The target is the putative metal-dependent hydrolase YfiT.

Target sequence: MTAVATLIDRYALGPAILEYAVYGLSDEHLRARPGPGAWSIAELVAHLADSDVVASDRMKRVLAEPEPVLLAYDENAWNDRLRMQEAPVDLAVALFAANRRWTARILRDAAEADFARAGVHSEKGRTTLAELVVSYVGHIDHHLKYLYAKRANLGVAIQPRYTYPIV

Starting minibinder sequence: MFTEEQREFLRKVIEKIAEKGADKFLEIMKELDEELGLNPDFTILGLKAIFFFKAKNIDPKKLGEEGLERFEKDFFNN

Structure prediction before any mutation:
Amino acid sequence: MTAVATLIDRYALGPAILEYAVYGLSDEHLRARPGPGAWSIAELVAHLADSDVVASDRMKRVLAEPEPVLLAYDENAWNDRLRMQEAPVDLAVALFAANRRWTARILRDAAEADFARAGVHSEKGRTTLAELVVSYVGHIDHHLKYLYAKRANLGVAIQPRYTYPIV
Amino acid sequence: MFTEEQREFLRKVIEKIAEKGADKFLEIMKELDEELGLNPDFTILGLKAIFFFKAKNIDPKKLGEEGLERFEKDFFNN
Repeated sequence: MTAVATLIDRYALGPAILEYAVYGLSDEHLRARPGPGAWSIAELVAHLADSDVVASDRMKRVLAEPEPVLLAYDENAWNDRLRMQEAPVDLAVALFAANRRWTARILRDAAEADFARAGVHSEKGRTTLAELVVSYVGHIDHHLKYLYAKRANLGVAIQPRYTYPIV
Repeated sequence: MFTEEQREFLRKVIEKIAEKGADKFLEIMKELDEELGLNPDFTILGLKAIFFFKAKNIDPKKLGEEGLERFEKDFFNN
């Protein structure tokens, strides 16, 4: 199995990771904010859905266009102005899952050499498709840490699953 | 903290980066898989390391134990 195939498989695991992480939570659990300036689980899940749509747009542009511009966005402004605290969490999970599955099929159809194709990120500079995919694998891994902590603080901890095993 | 096996692997990744540059990540990972028989966890670890060093603009000739220590700190703090 090639490194690219391994990377795509890890990226495609995202729906299972998110679906498990939010299992069994009530609306009250989802909307609870830990304190001033801290996101609820609902806001975190909405962020994951929106960031994944941005991610797939970037990946498709890099595959289809010569050196596309990859725009940054302000996640806090999106969270606040788009009222993610009130977002329907089931819809956000469904959007994330569908988007990841669709994008993974596109990535699997791409040639291995295409993973060296790059765009120009408005803040980070030249960024390859491989870098994008690794970054978005890490993005959900990062937020999963906080999601499990939020569950524990609410008294609804579950055994972590689909965590990246580093031995 | 990384295990001794992981640290030995990461030293080999750093050597490949110093030799070829991070832009050759496909070639680097192919060679490591041929030499070592990578499992998926080591494949992802290798890619994360390559892109960490690229993002930091670290001189490949100065990579070594200091580089490994910086990556380990970043990896376990994120």

The structures and binding effects described here were all computed, so they are plausible estimates rather than measurements.

The first round changed the binder's F51→Y, and the variant underperformed the starting design in silico. F51, on helix 3, had rested against the target's A130, E131 and V134. Tyrosine kept E131 and V134 and reached S135, but lost A130, while the binder's L47 slipped off V134. The added hydroxyl probably sat poorly on a patch better suited to a plain hydrocarbon ring. The starting design remained the baseline.

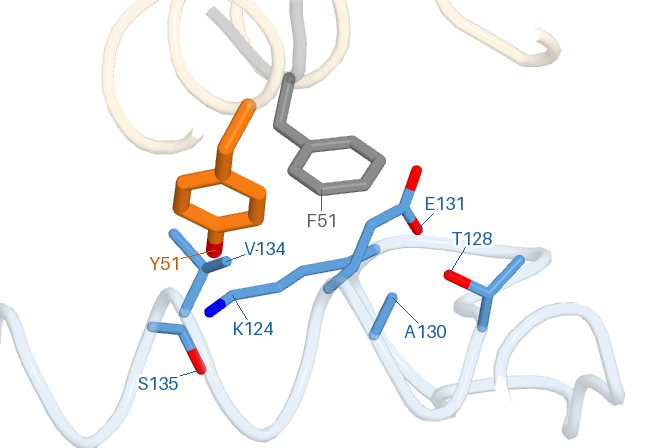
F51→Y near the target's A130, E131, V134 and S135, with the old side chain in gray, the new one in orange and target residues in blue. Dashes in these pictures mark polar contacts in a single prediction; the description keeps to bonds found in a majority of the models.

Next came F51→H, which was predicted to impair binding severely. Histidine also touched the target's E131 and V134 and missed A130. Being smaller and more polar than phenylalanine, it presumably covered less of the nonpolar surface and cost more to take out of water. F51 stayed.

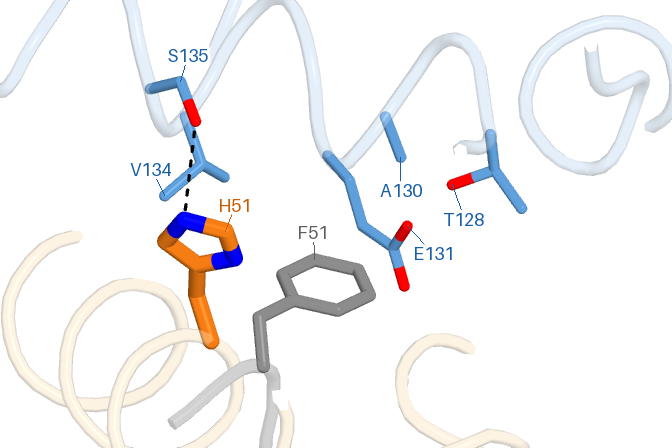
F51→H beside the target's A130, E131 and V134.

Round three combined F2→N + L26→Y and performed about as well as the baseline in silico. In the binder's opening loop, position 2 gave up its contact with the target's I166. On helix 2, leucine had leaned on the target's E112, whereas tyrosine also hydrogen-bonded to it and reached V4. A gain may have offset a loss, or neither may have mattered much. The pair was not kept.

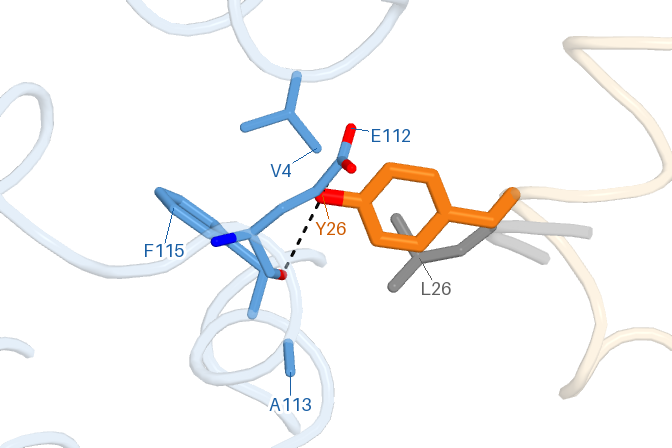
L26→Y with the target's V4, E112 and F115.

The mutations L47→E + N78→G were predicted to impair binding heavily. L47, on helix 3, had lain against the target's L7 and V134, and the binder's terminal N78 had made a backbone hydrogen bond to the target's K145. The variant could not be placed reliably on the target, so its contacts are unknown. A carboxylate between hydrophobic side chains is the likelier culprit, though the pairing leaves that unsettled. Both were discarded.

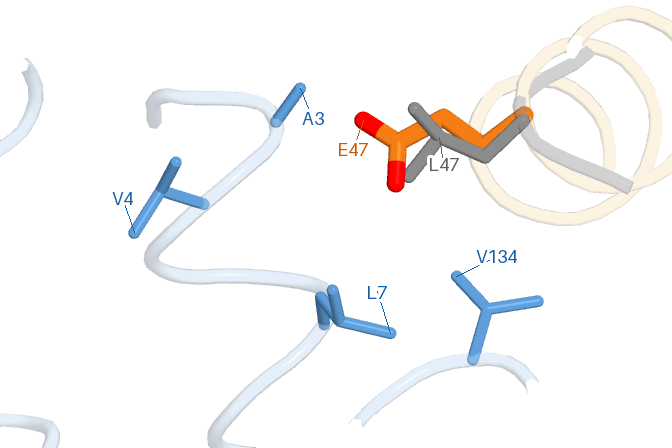
L47→E near the target's L7 and V134, with the variant overlaid on the earlier design's pose.

In round five, K48→M outperformed the baseline in silico. The lysine on helix 3 had formed a salt bridge with the target's D141, and methionine traded this for packing against V134. A salt bridge can be worth little once its charges have paid to shed water, and a flexible nonpolar chain may have suited this edge of the hydrophobic patch better. The design carrying M48 became the baseline.

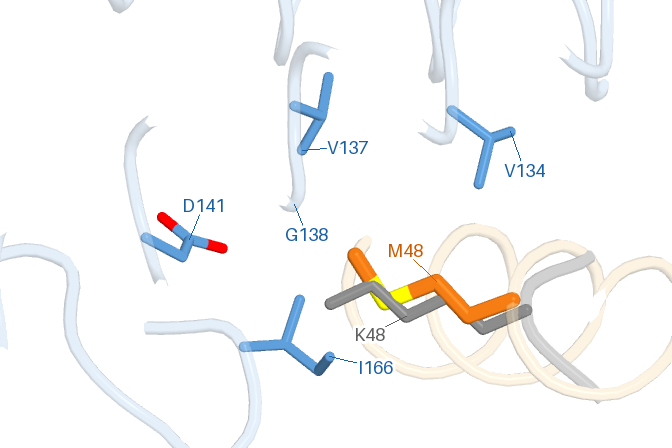
K48→M among the target's V134, V137 and D141.

Then came L45→H, which underperformed by a wide margin in silico. In the baseline, this helix 3 leucine touched I166, in the loop at the target's C-terminal end. With histidine, no dependable binding arrangement emerged. A polar ring may have spoiled that hydrophobic contact or disturbed the binder's own packing. Leucine was retained.

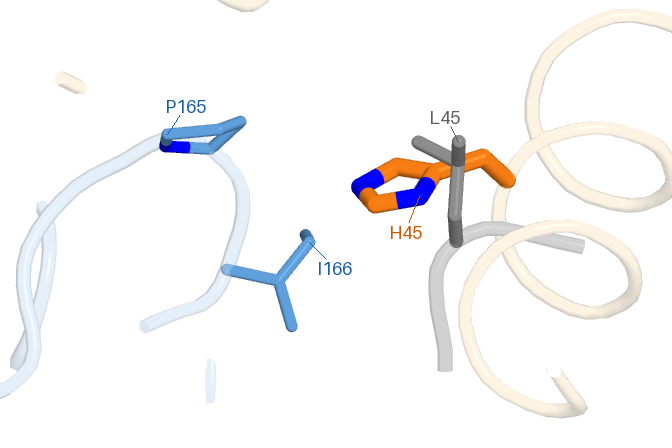
L45→H near the target's P165 and I166, with the variant superimposed on the earlier design's pose.

Round seven tested L47→R, and the predicted damage to binding was large. Leucine's contacts with the target's L7 and V134 gave way to a complex too uncertain to interpret. This time the mutation stood alone, so the loss could be traced to position 47, where a long, charged side chain probably had no way to stay solvated. The baseline held.

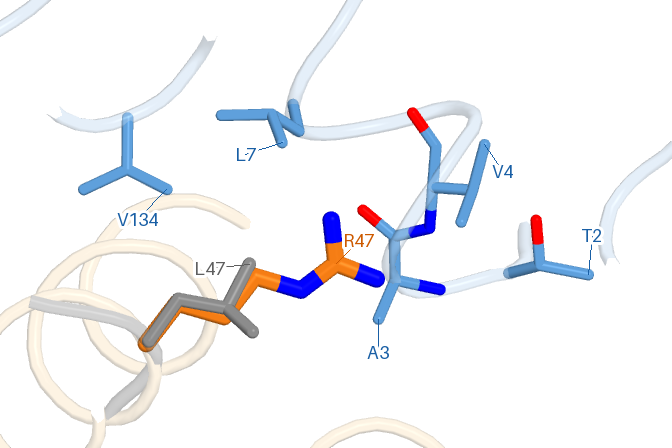
L47→R near the target's A3, L7 and V134, with the variant placed in the earlier design's pose.

The pair D33→N + F75→I was predicted to improve binding. On helix 2, aspartate had only grazed the target's M1, and asparagine made no lasting contact. On helix 4, phenylalanine had touched the target's Y164 and I166. Isoleucine kept just I166, which the binder's F76 now reached too, while N78 lost its hydrogen bond to the target's K145. The smaller side chain may have let helix 4 settle against the target's tail, but the removed charge at 33 could also have contributed. Both mutations entered the baseline.

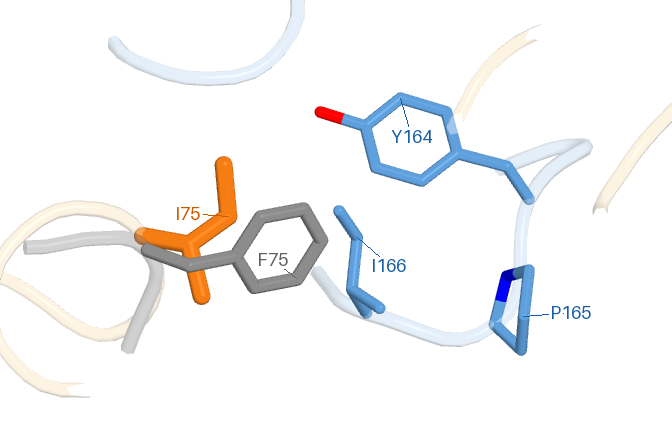
F75→I beside the target's Y164, P165 and I166.

With N39→D, the design underperformed the new baseline in silico. Neither residue, in the loop before helix 3, made steady contact with the target. Elsewhere, the binder's M48 shifted from the target's Y164 to I166, and F76 left I166. The effect was presumably indirect, and the contacts do not establish its cause. N39 was kept.

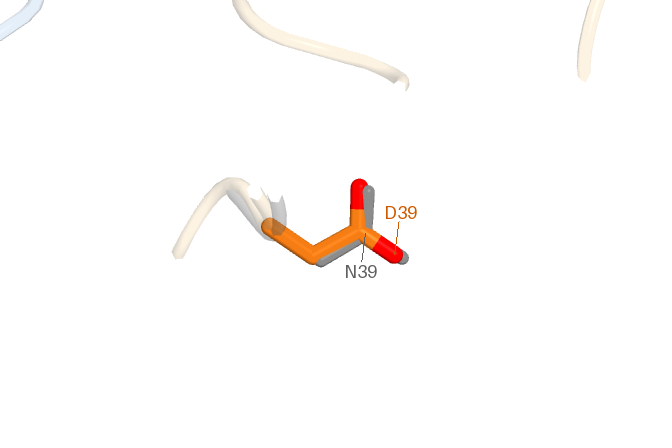
N39→D, with no target residue close enough to be drawn.

Round ten, K24→N, left predicted binding essentially unchanged. This loop position had no regular partner on the target before or after. The binder's N78 regained its bond to the target's K145, and the binder's K54 lost a hydrogen bond to the backbone of the target's R126, with no net effect apparent. The mutation was not adopted.

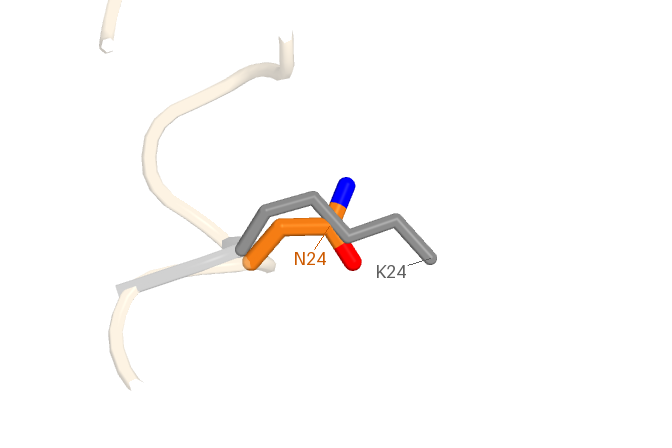
K24→N, with no target residue within drawing range.

For N33→F + L47→G, the prediction was sharply impaired binding. Phenylalanine gave position 33 new contacts with the target's M1, T2 and A3. Glycine, however, lost the target's L7 and hardly brushed V134, and the binder's M48 and F51 came away from V134 and A130, respectively. Glycine probably left a hole and loosened helix 3, outweighing anything gained at the rim, although neither mutation was tried alone. The baseline stood.

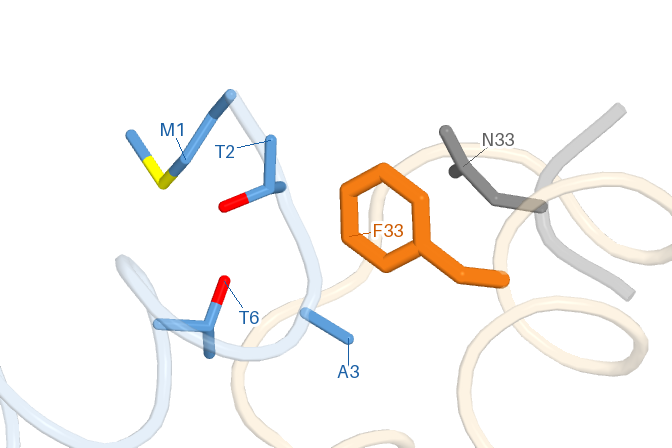
N33→F by the target's M1, T2 and A3.

Round twelve paired L47→Y + F51→R, which greatly underperformed in silico. Tyrosine kept the target's L7 and V134, added A3 and hydrogen-bonded to the backbone of V4. Arginine hydrogen-bonded to the target's S135 and still touched V134, but abandoned A130 and E131. The binder's D23 also came close to the like-charged E131. The new hydrogen bonds apparently could not pay for bringing polar groups onto a largely nonpolar surface. Neither mutation was kept.

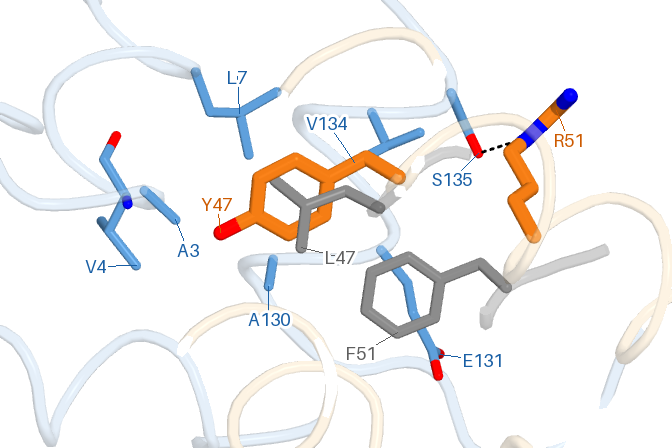
L47→Y + F51→R facing the target's V4, L7, V134 and S135.

The combination L47→A + F51→R was likewise predicted to impair binding greatly. Alanine still touched the target's L7 and V134, though with far less side chain, and the binder's F25 now contacted both. Arginine again favored S135 over A130 and E131. Since R51 fared badly beside both a large and a small residue at 47, it was a natural suspect, but the loss of leucine was common to both rounds too. The baseline did not change.

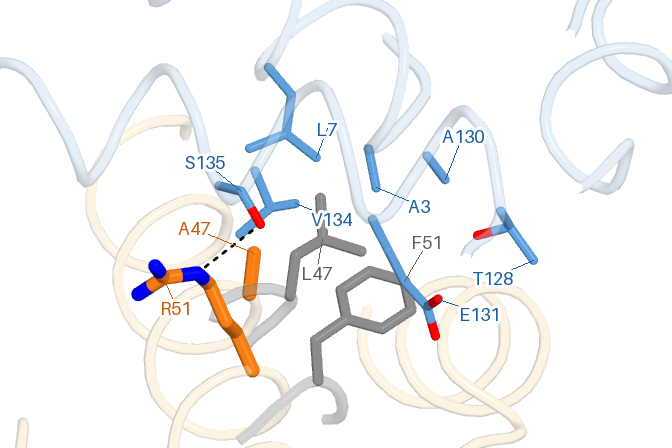
L47→A + F51→R opposite the target's L7, V134 and S135.

Round fourteen brought F25→W, and it outperformed the baseline in silico. On helix 2, phenylalanine had touched the target's A116 and A130. Tryptophan held A130 and exchanged A116 for V4 and F115. The broader ring plausibly bridged these hydrophobic side chains and buried more surface. The gain came even though the binder's M48 lost the target's Y164 and K54 lost its bond to the target's R126. W25 joined the baseline.

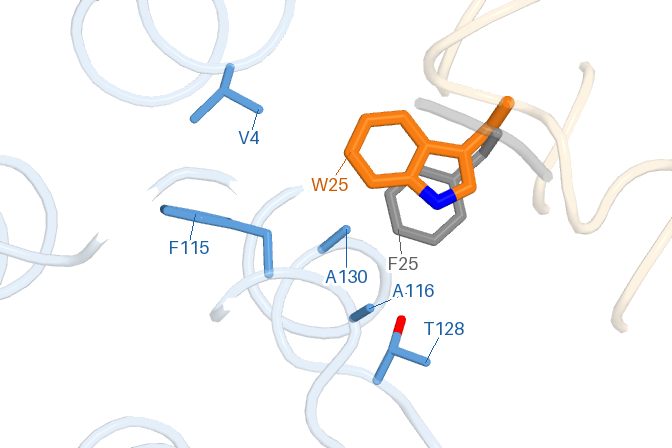
F25→W among the target's V4, F115, A116 and A130.

The mutation E15→D made no appreciable difference to predicted binding. This helix 1 position had no sustained contact with the target in either form, and shortening the side chain preserved its charge. E15 stayed.

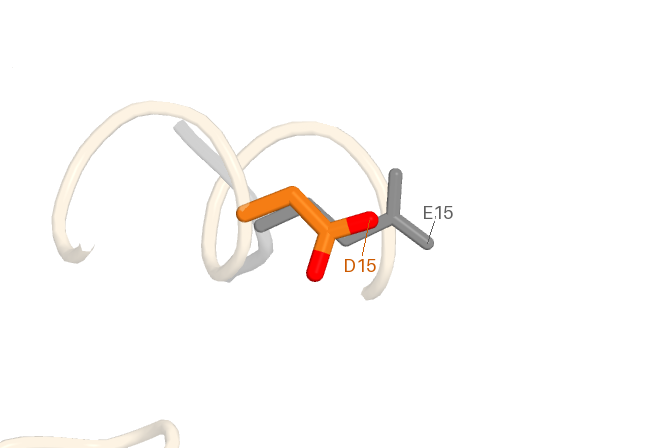
E15→D, with no target residue near enough to show.

Round sixteen introduced I44→Y, which underperformed badly in silico. The isoleucine on helix 3 had nestled against the target's T6, L7 and R10. Tyrosine kept L7 but left T6 and R10, reaching V134, V137 and Y164 and hydrogen-bonding to the backbone of V134 and G138. Meanwhile, the binder's L47 lost V134. The long ring probably intruded on its neighbor's packing, and the new contacts did not compensate. I44 remained.

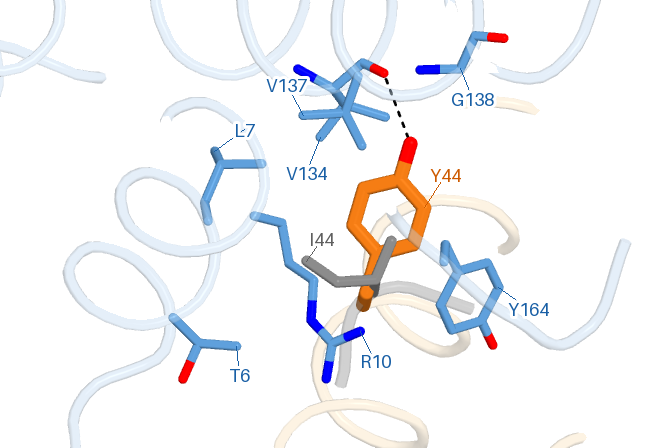
I44→Y with the target's T6, L7, R10, V134, V137 and G138.

K24→N was then tried on the baseline that now carried W25, and again the variant performed on a par in silico. Neither lysine nor asparagine engaged the target consistently, even beside the larger ring. K24 was left in place.

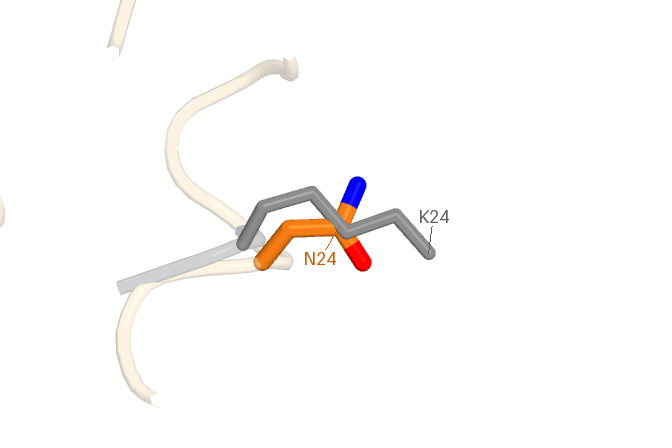
K24→N, with no target residue lying close enough to appear.

The best design overall therefore carried F25→W + D33→N + K48→M + F75→I, and it far outperformed the starting design in silico, with a confidently predicted interface.

Final sequence: MFTEEQREFLRKVIEKIAEKGADKWLEIMKELNEELGLNPDFTILGLMAIFFFKAKNIDPKKLGEEGLERFEKDIFNN

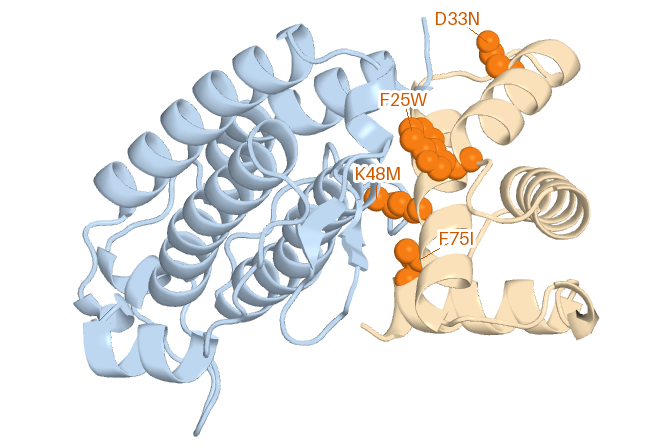
The whole final complex, with the target in pale blue, the binder in pale orange and the side chains that differ from the start as orange spheres.

For this target, the predictions favor a closely fitted hydrophobic face on the binder's helix 3. That means a compact branched side chain at I44 against the target's T6, L7 and R10, leucine at 47 against L7 and V134, and a nonpolar ring at F51 over A130, E131 and V134. At 48, they prefer methionine, which ended up against the target's V137, to a salt-bridging lysine. The binder's K54 keeps a salt bridge with the target's E131, though its value was never tested.

On one side of that helix, the predictions favor a large aromatic at binder position 25, spanning the target's V4, F115 and A130. On the other, the binder's L45, I75 and F76 provide nonpolar cover for the target's tail from Y164 to I166, although I75 was only tested together with N33. Binder positions 15 and 24 tolerated the substitutions tried.

The predictions argue against charged or polar replacements at binder positions 45, 47 and 51, tyrosine at 44, aspartate at 39 and, less certainly, very small residues at 47. Extra hydrogen bonds never rescued a design that disturbed the central hydrophobic packing.